The target is a DUF5615 domain-containing protein, with this sequence: MKFLVDENTGIKVSHFLSEQGYDSVSATEKFLGFTDKVILKKAEQEKRIVITNDKDFGDLIFYHGLNSRGVVLLRLVDESVQNKIKIIKILLEKHQDKIKGNFVVVSENNIRVRKL

We start from this nanobody, its residues numbered sequentially along the chain: EVQLVESGGGLVRAGGSLRLSCAASLRSFTLRINASGWFRQDPGKEREFVAAIFWIEGITSYPDSVKGRFTISKDNARNAVYLQMNNLKPEDTAVYYCAVSLYNPRSGTYRLYWGQGTQVTVSS

Backbone model:
Amino acid sequence: MKFLVDENTGIKVSHFLSEQGYDSVSATEKFLGFTDKVILKKAEQEKRIVITNDKDFGDLIFYHGLNSRGVVLLRLVDESVQNKIKIIKILLEKHQDKIKGNFVVVSENNIRVRKL
Amino acid sequence: EVQLVESGGGLVRAGGSLRLSCAASLRSFTLRINASGWFRQDPGKEREFVAAIFWIEGITSYPDSVKGRFTISKDNARNAVYLQMNNLKPEDTAVYYCAVSLYNPRSGTYRLYWGQGTQVTVSS
């Protein structure tokens, strides 16, 4: 499973995924300051799941009709890097089968899945 | 993996122009520049994206705050990137940091490297 970690989620989250053996790129490191539309388009071309804190990716997919292999939207009360990594680790350990082809909204206590 | 040398900052009146330069010296000739650009930062704030250029495609990106006033360009032979800043405003006052995204084809990884920063001050 391949990932693209959005700028607002952070470089350290992408590095964690790489350390776990996933093919992960940071939007900050690879694309610098390109827009969410470009990021989503590149993620689709590279067959990457987008991990983001930015709800506007939902608008790009569901309102504007852009394609995606999957999106994980983090809606966390605690937005620390440590908590993001903790939540992503749990998601991948227990709910990995729900990610591909879906828009997944994850909070500390809840997961919501919407088919793309 | 890279040494970045920035220049061109300084003090300028509102409406004036400055040109920033950043030269990259790569430690290994197996590394490739993927993209380069500038970010800026006021004290106590997060770094803000200013401009980027992709090395192969030449595609550029700017936020609305600088679009039409700032132009990024590159010189492939010198591994250099430039930021032409026109019609400067007091809001543009910041430390400007050169950033270089290096691709390592052996690991397939991208890493972002920063210069030391150069001060730009726009007086009213």

Every structure and every effect on binding described here is predicted by computer rather than measured.

Our first design changes the binder's Ile59 to Leu and Ser61 to Gly, both in CDR2, and the predicted effect is positive. Both original side chains rest against the target's Phe34. Leucine keeps that hydrophobic contact, glycine all but gives it up, and the binder's framework residue Phe39 now reaches the target's Leu32. The binder may be settling differently against this loop, though we cannot say which mutation helps. We take the pair forward as the working design.

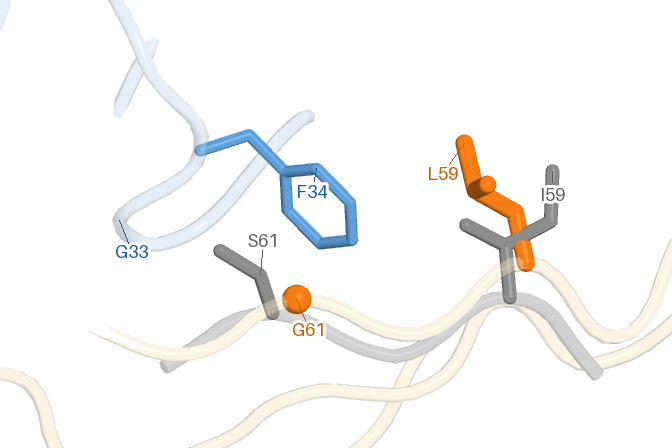
Ile59 to Leu and Ser61 to Gly, with old side chains in gray, new ones in orange, and the target's Gly33 and Phe34 in blue. In every panel, a dashed line is a polar contact in that particular model; a bond that most other predictions lack is treated as absent in the text.

In CDR3, Ser101 to Glu together with Arg111 to His has a strongly negative predicted effect. In the working design, Ser101 hydrogen-bonds to the backbone of the target's Glu29, while Arg111 lies against the target's His15 and hydrogen-bonds to it. The variant cannot be placed reliably on the target, so we have no new contacts to inspect, and we keep neither mutation.

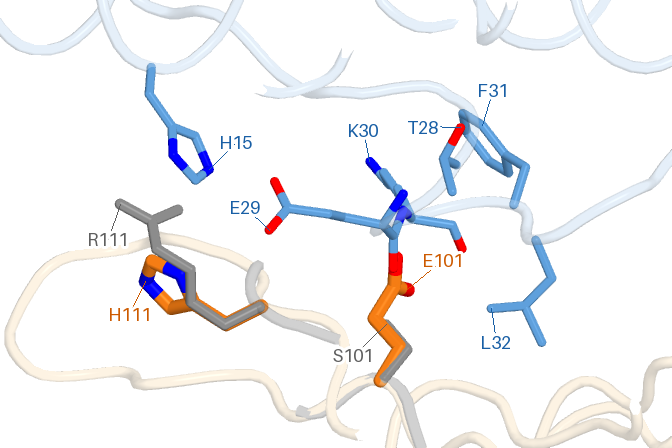
Ser101 to Glu and Arg111 to His, overlaid on the earlier pose near the target's His15 and Thr28 through Leu32.

Next comes Arg111 to Asn alone, and its predicted effect is negative. Asparagine loses the arginine's hold on the target's His15 and only grazes the target's Glu29. An amide can form hydrogen bonds too, so the likely shortfall is reach, perhaps along with positive charge. Arginine stays.

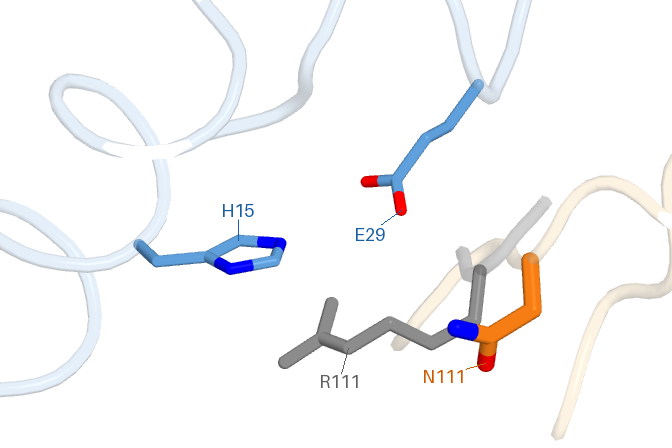
Arg111 to Asn, beside the target's His15 and Glu29.

For Ser36 to Ala, in CDR1, the predicted effect is positive. Serine and alanine alike make only marginal contact with the target's Leu32, so the contacts do not explain the gain. Removing a hydroxyl near a hydrophobic side chain could help, but that is a guess. Ala36 joins the working design.

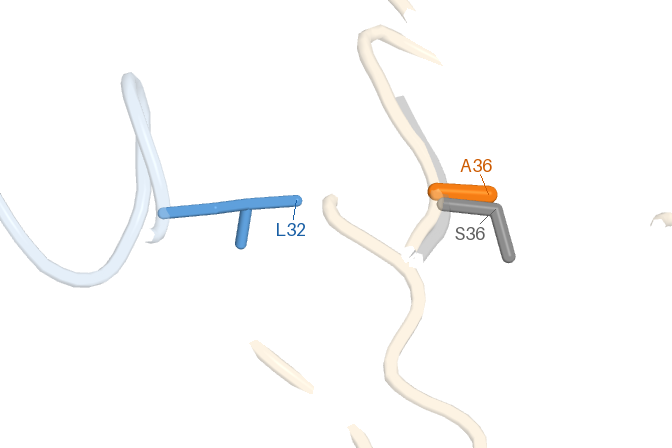
Ser36 to Ala, beside the target's Leu32.

Changing Phe54 to Asp in CDR2 gives a negative predicted effect. The phenylalanine ring nestles against the target's Phe31, Phe34 and Lys42. Aspartate forms a salt bridge with that lysine but gives up the aromatic neighbours, and the binder's Arg111 loses its hydrogen bond to the target's His15. The charge pair apparently does not repay the lost hydrophobic contact, and the working design is unchanged.

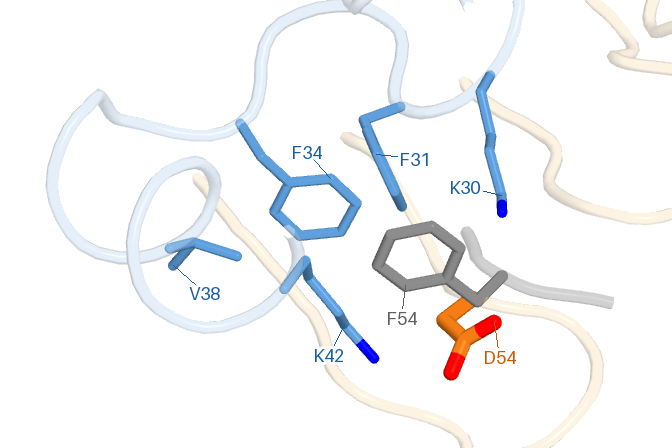
Phe54 to Asp, among target residues including Phe31, Phe34 and Lys42.

Now we pair Gly37 to Leu in CDR1 with Tyr110 to Glu in CDR3, and the prediction is strongly negative. Gly37 only brushes the target's Leu32, whereas Tyr110 spreads across the target's Val25, Glu29 and Lys30 and hydrogen-bonds to the lysine. No dependable structure emerges for the new complex. Leucine may be too bulky, or glutamate a poor substitute for a ring beside an acidic residue, and we cannot separate the two. Both are dropped.

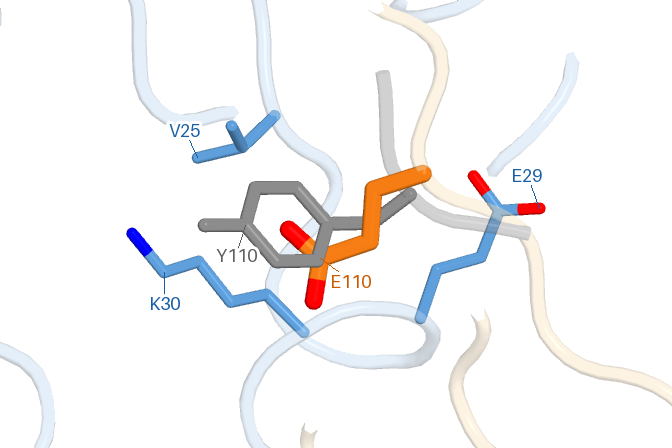
Tyr110 to Glu, superimposed on the earlier pose with the target's Val25, Glu29 and Lys30.

With Asn34 to Glu in CDR1 and Thr60 to Phe in CDR2, we get a large negative predicted effect. Asn34 hydrogen-bonds to the backbone of the target's Lys30, and glutamate still touches that residue but without the bond. Position 60 remains at the fringe of the target's Phe34, while the binder's Leu59 loses its contact with that ring. Either loss could matter, and we set the pair aside.

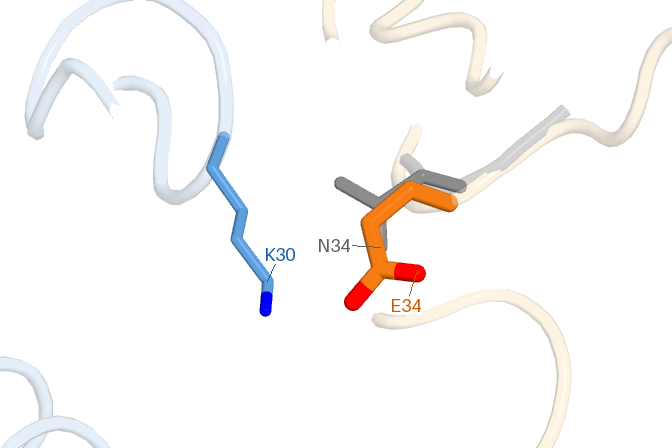
Asn34 to Glu, next to the target's Lys30.

Take Ser101 to Asp with Tyr110 to Ser, both in CDR3. The predicted effect is strongly negative, and the variant's position on the target is too uncertain to read. Chemically, aspartate brings a negative charge to where a hydroxyl meets the backbone of the target's Glu29, and serine is too small to cover what the tyrosine covers. Those are plausible causes only. The working design stands.

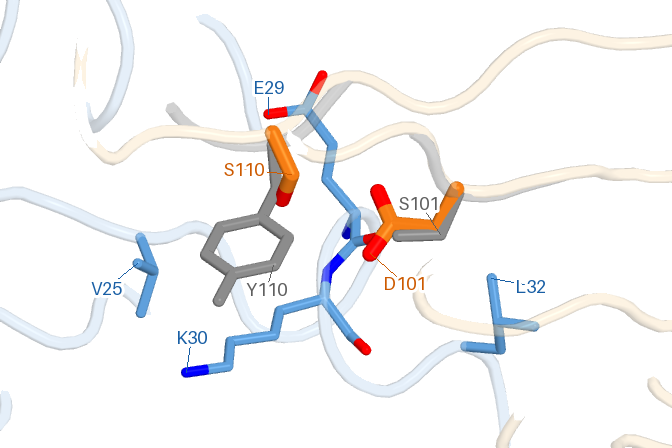
Tyr110 to Ser and Ser101 to Asp, placed on the earlier pose by the target's Val25, Glu29, Lys30 and Leu32.

A design carrying Phe54 to Tyr and Tyr110 to Asp comes out strongly negative in the prediction. Again we have no trustworthy arrangement of the complex. The first mutation adds a hydroxyl to the ring facing the target's Phe31 and Phe34, and the second puts a short acid where a ring meets the target's Glu29. The second is the more drastic chemistry, but neither is tested alone, and neither is kept.

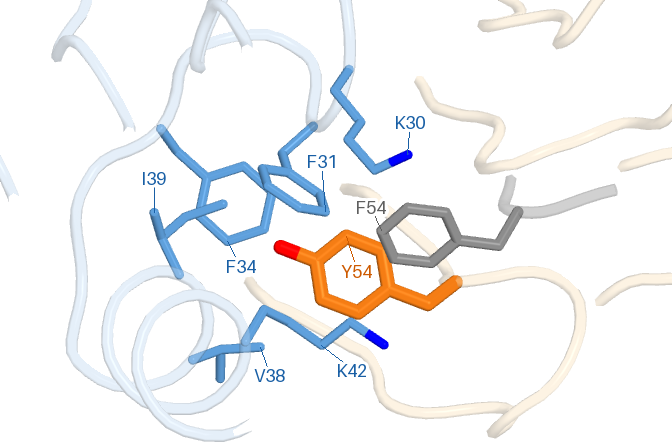
Phe54 to Tyr, with target residues including Phe31, Phe34, Val38 and Lys42.

When Leu59 to Arg accompanies Arg111 to Gln, the predicted effect is strongly negative. Arg59 keeps the contact with the target's Phe34 and extends to its Val38. Gln111, however, merely skims the target's Glu29, where the working design's arginine makes a salt bridge as well as engaging the target's His15. The binder also loses the salt bridge from its Glu57 to the target's Lys42 and the hydrogen bond from its Tyr110 to the target's Lys30. These polar losses seem to outweigh the added contact, so we discard the pair.

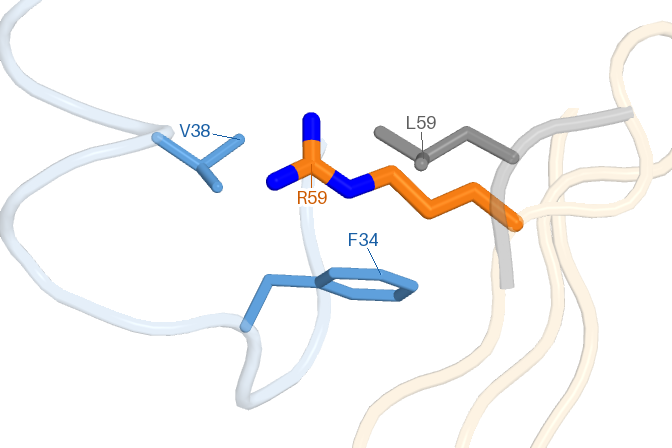
Leu59 to Arg, alongside the target's Phe34 and Val38.

We turn to Thr30 to Asp in CDR1 with Phe54 to Met in CDR2, whose predicted effect is positive. The binder's residue 30 has no lasting contact with the target in either form. Methionine stays against the target's Phe31 and Phe34, though no longer against its Lys42. A flexible, nonpolar side chain may fit those rings well, preserving what aspartate at position 54 gives up, but the contacts do not tell us which mutation brings the gain. Both enter the working design.

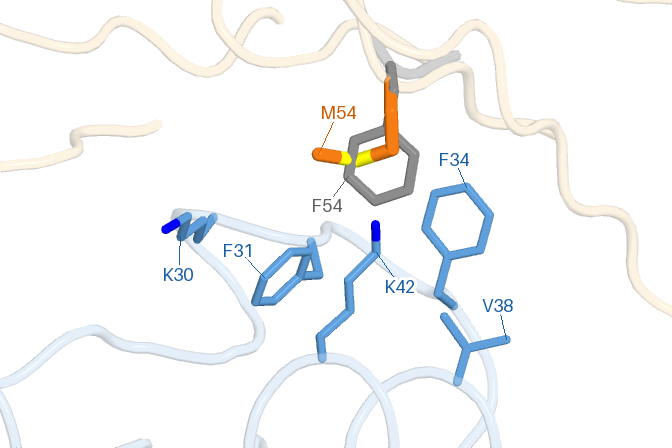
Phe54 to Met, among target residues including Phe31, Phe34 and Lys42.

Back in CDR3, Ser101 to Ala plus Leu112 to Ile has a large negative predicted effect. Alanine touches the target's Lys30 and Leu32 but has no hydroxyl to bond with the backbone of its Glu29. Isoleucine, like leucine, meets the target's Glu29 and Leu32. Elsewhere, the binder's Ala35 gains the target's Phe31 and Leu32, its Leu59 gains the target's Val38, and its Phe49 leaves the target's Gly33. New hydrophobic contact evidently guarantees nothing. The missing hydrogen bond is a reasonable suspect, although isoleucine's different branching may contribute, and we keep neither.

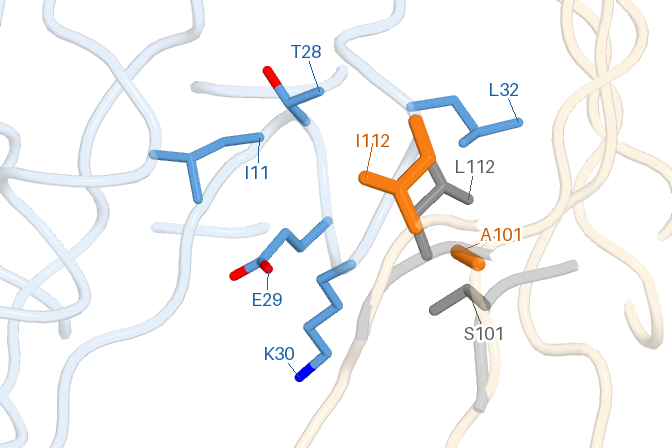
Leu112 to Ile and Ser101 to Ala, near target residues including Glu29, Lys30 and Leu32.

Combine Ala52 to Leu in CDR2 with Ser101 to Ala, and the predicted effect is strongly negative. The small methyl group of Ala52 tucks against the target's Leu32 and Phe34. Leucine could crowd that spot, while position 101 again lacks its hydroxyl. With no reliable placement of this variant, that remains inference, and we stay with the working design.

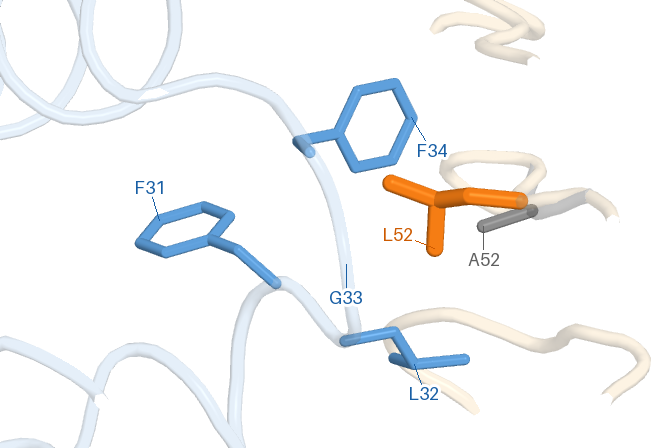
Ala52 to Leu, overlaid on the earlier pose against the target's Phe31 through Phe34.

The prediction for Leu59 to Ile with Tyr110 to Asn is strongly negative. Isoleucine here hardly reaches the target's Phe34, and asparagine keeps only a contact with the target's Lys30, without the tyrosine's hydrogen bond. The binder's Asn34 and Ser101 now lean on that lysine, and its Met54 on the target's Lys42, but Asn34 loses its backbone hydrogen bond and the binder's Arg111 its salt bridge. The tyrosine may help organize its neighbours, though the paired mutation clouds that reading. We leave both behind.

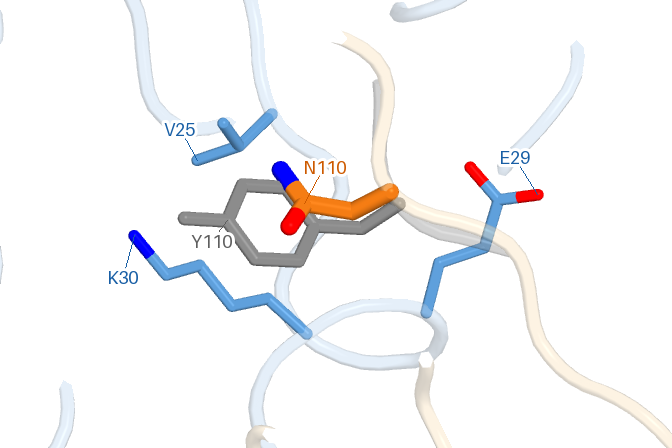
Tyr110 to Asn, facing the target's Val25, Glu29 and Lys30.

Ala35 to Ile in CDR1, made together with Leu59 to Phe, gives a strongly negative predicted effect. Ala35 sits just at the edge of the target's Lys30 and Leu32, and Leu59 rests on the target's Phe34. Both replacements add hydrophobic bulk, so crowding is possible, but the modelled complex is too uncertain to show it. The working design carries on as it is.

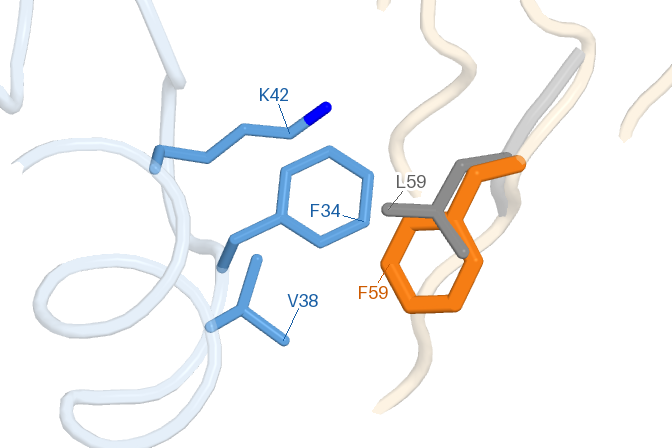
Leu59 to Phe, superimposed on the earlier pose with the target's Phe34, Val38 and Lys42.

Another design changes Met54 to Trp and Ser101 to Tyr, with a predicted effect that is large and negative. A rigid double ring replaces the flexible chain beside the target's Phe31 and Phe34, and the hydroxyl that serves the backbone of the target's Glu29 moves to the end of a much longer side chain. Either might fail to fit, but we have no credible structure to check. Neither goes forward.

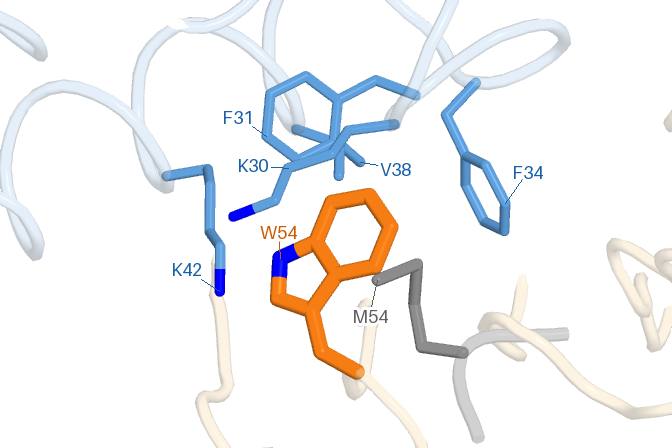
Met54 to Trp, with target residues including Phe31, Phe34 and Val38.

From Ala35 to Gly with Met54 to Gln, we get a strongly negative prediction. Glycine makes no persistent target contact. Glutamine keeps the target's Phe34 and hydrogen-bonds to the backbone of its Leu32, but lets go of its Phe31. The binder's Asn34 and Leu112 gain hydrogen bonds to the target's Glu29, while its Ala52 parts from the target's Phe34, its Tyr110 loses a hydrogen bond and its Arg111 a salt bridge. The new bonds appear not to compensate, so we drop this pair.

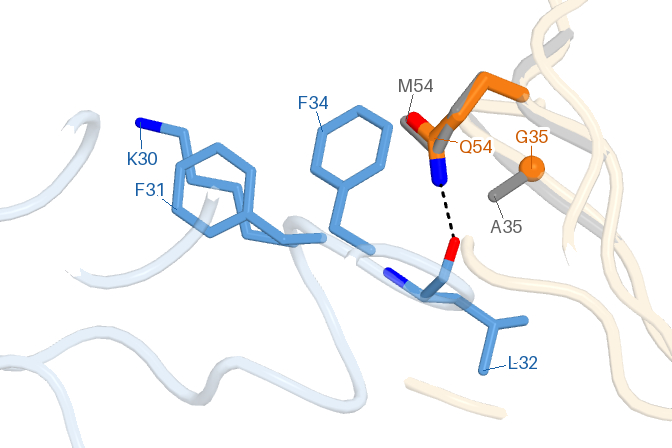
Met54 to Gln and Ala35 to Gly, with the old binder overlaid on the new pose by the target's Lys30, Phe31, Leu32 and Phe34.

For Leu59 to Lys with Arg111 to Tyr, the predicted effect is strongly negative. Lysine still lies along the target's Phe34, but tyrosine finds no stable partner, forfeiting the arginine's interactions with the target's His15 and Glu29. The target's Leu32 also gains the binder's Ala35 as a neighbour and loses its Leu112. The result fits the cost of replacing Arg111 alone, though lysine may add to it. Neither mutation is retained.

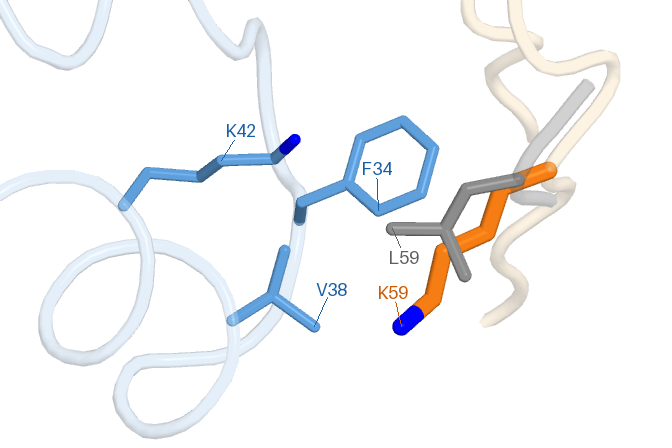
Leu59 to Lys, near the target's Phe34, Val38 and Lys42.

The best design overall therefore carries Thr30 to Asp, Ser36 to Ala, Phe54 to Met, Ile59 to Leu and Ser61 to Gly. Relative to the start, their combined predicted effect is strongly positive, and the interface is modelled with confidence.

Here is its sequence: EVQLVESGGGLVRAGGSLRLSCAASLRSFDLRINAAGWFRQDPGKEREFVAAIMWIEGLTGYPDSVKGRFTISKDNARNAVYLQMNNLKPEDTAVYYCAVSLYNPRSGTYRLYWGQGTQVTVSS

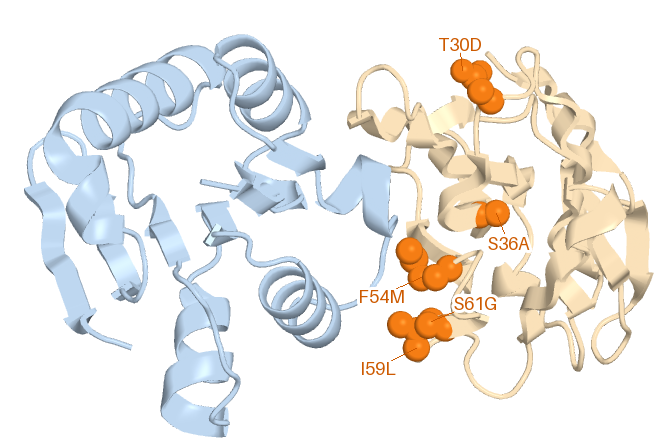
The whole final complex, with the target in pale blue, the binder in pale orange, and side chains that differ from the start as orange spheres.

So what does this target want from a binder? Around its Phe31, Leu32, Gly33 and Phe34, the predictions favor a closely fitted hydrophobic surface. The binder supplies that with framework residues Phe39 and Phe49, a small alanine at 52, a flexible methionine at 54 and a leucine at 59, while its Glu57 pairs with the target's Lys42 nearby. Alanine is also favored at binder position 36, although it has little direct contact. The binder's Asp30, Met54, Leu59 and Gly61 all arrive in pairs, so their individual worth is unknown.

Around the target's His15, Glu29 and Lys30, the predictions favor specific polar partners. The binder's Asn34 and Ser101 offer compact, neutral side chains that hydrogen-bond to the target's backbone. Its Tyr110 provides both a broad ring and a hydrogen bond, its Arg111 has the length and charge to engage the target's His15 and Glu29 together, and its Leu112 spans the target's Glu29 and Leu32.

The clearest things to avoid, because each is tested alone, are aspartate at binder position 54 and a short, neutral asparagine in place of Arg111. With less certainty, the paired mutations argue against acids at 34, 101 or 110, against losing Ser101 or the ring of Tyr110, and against extra bulk at 35, 37 or 52. The predictions favor keeping those polar contacts intact while making modest adjustments to the hydrophobic surface beside them.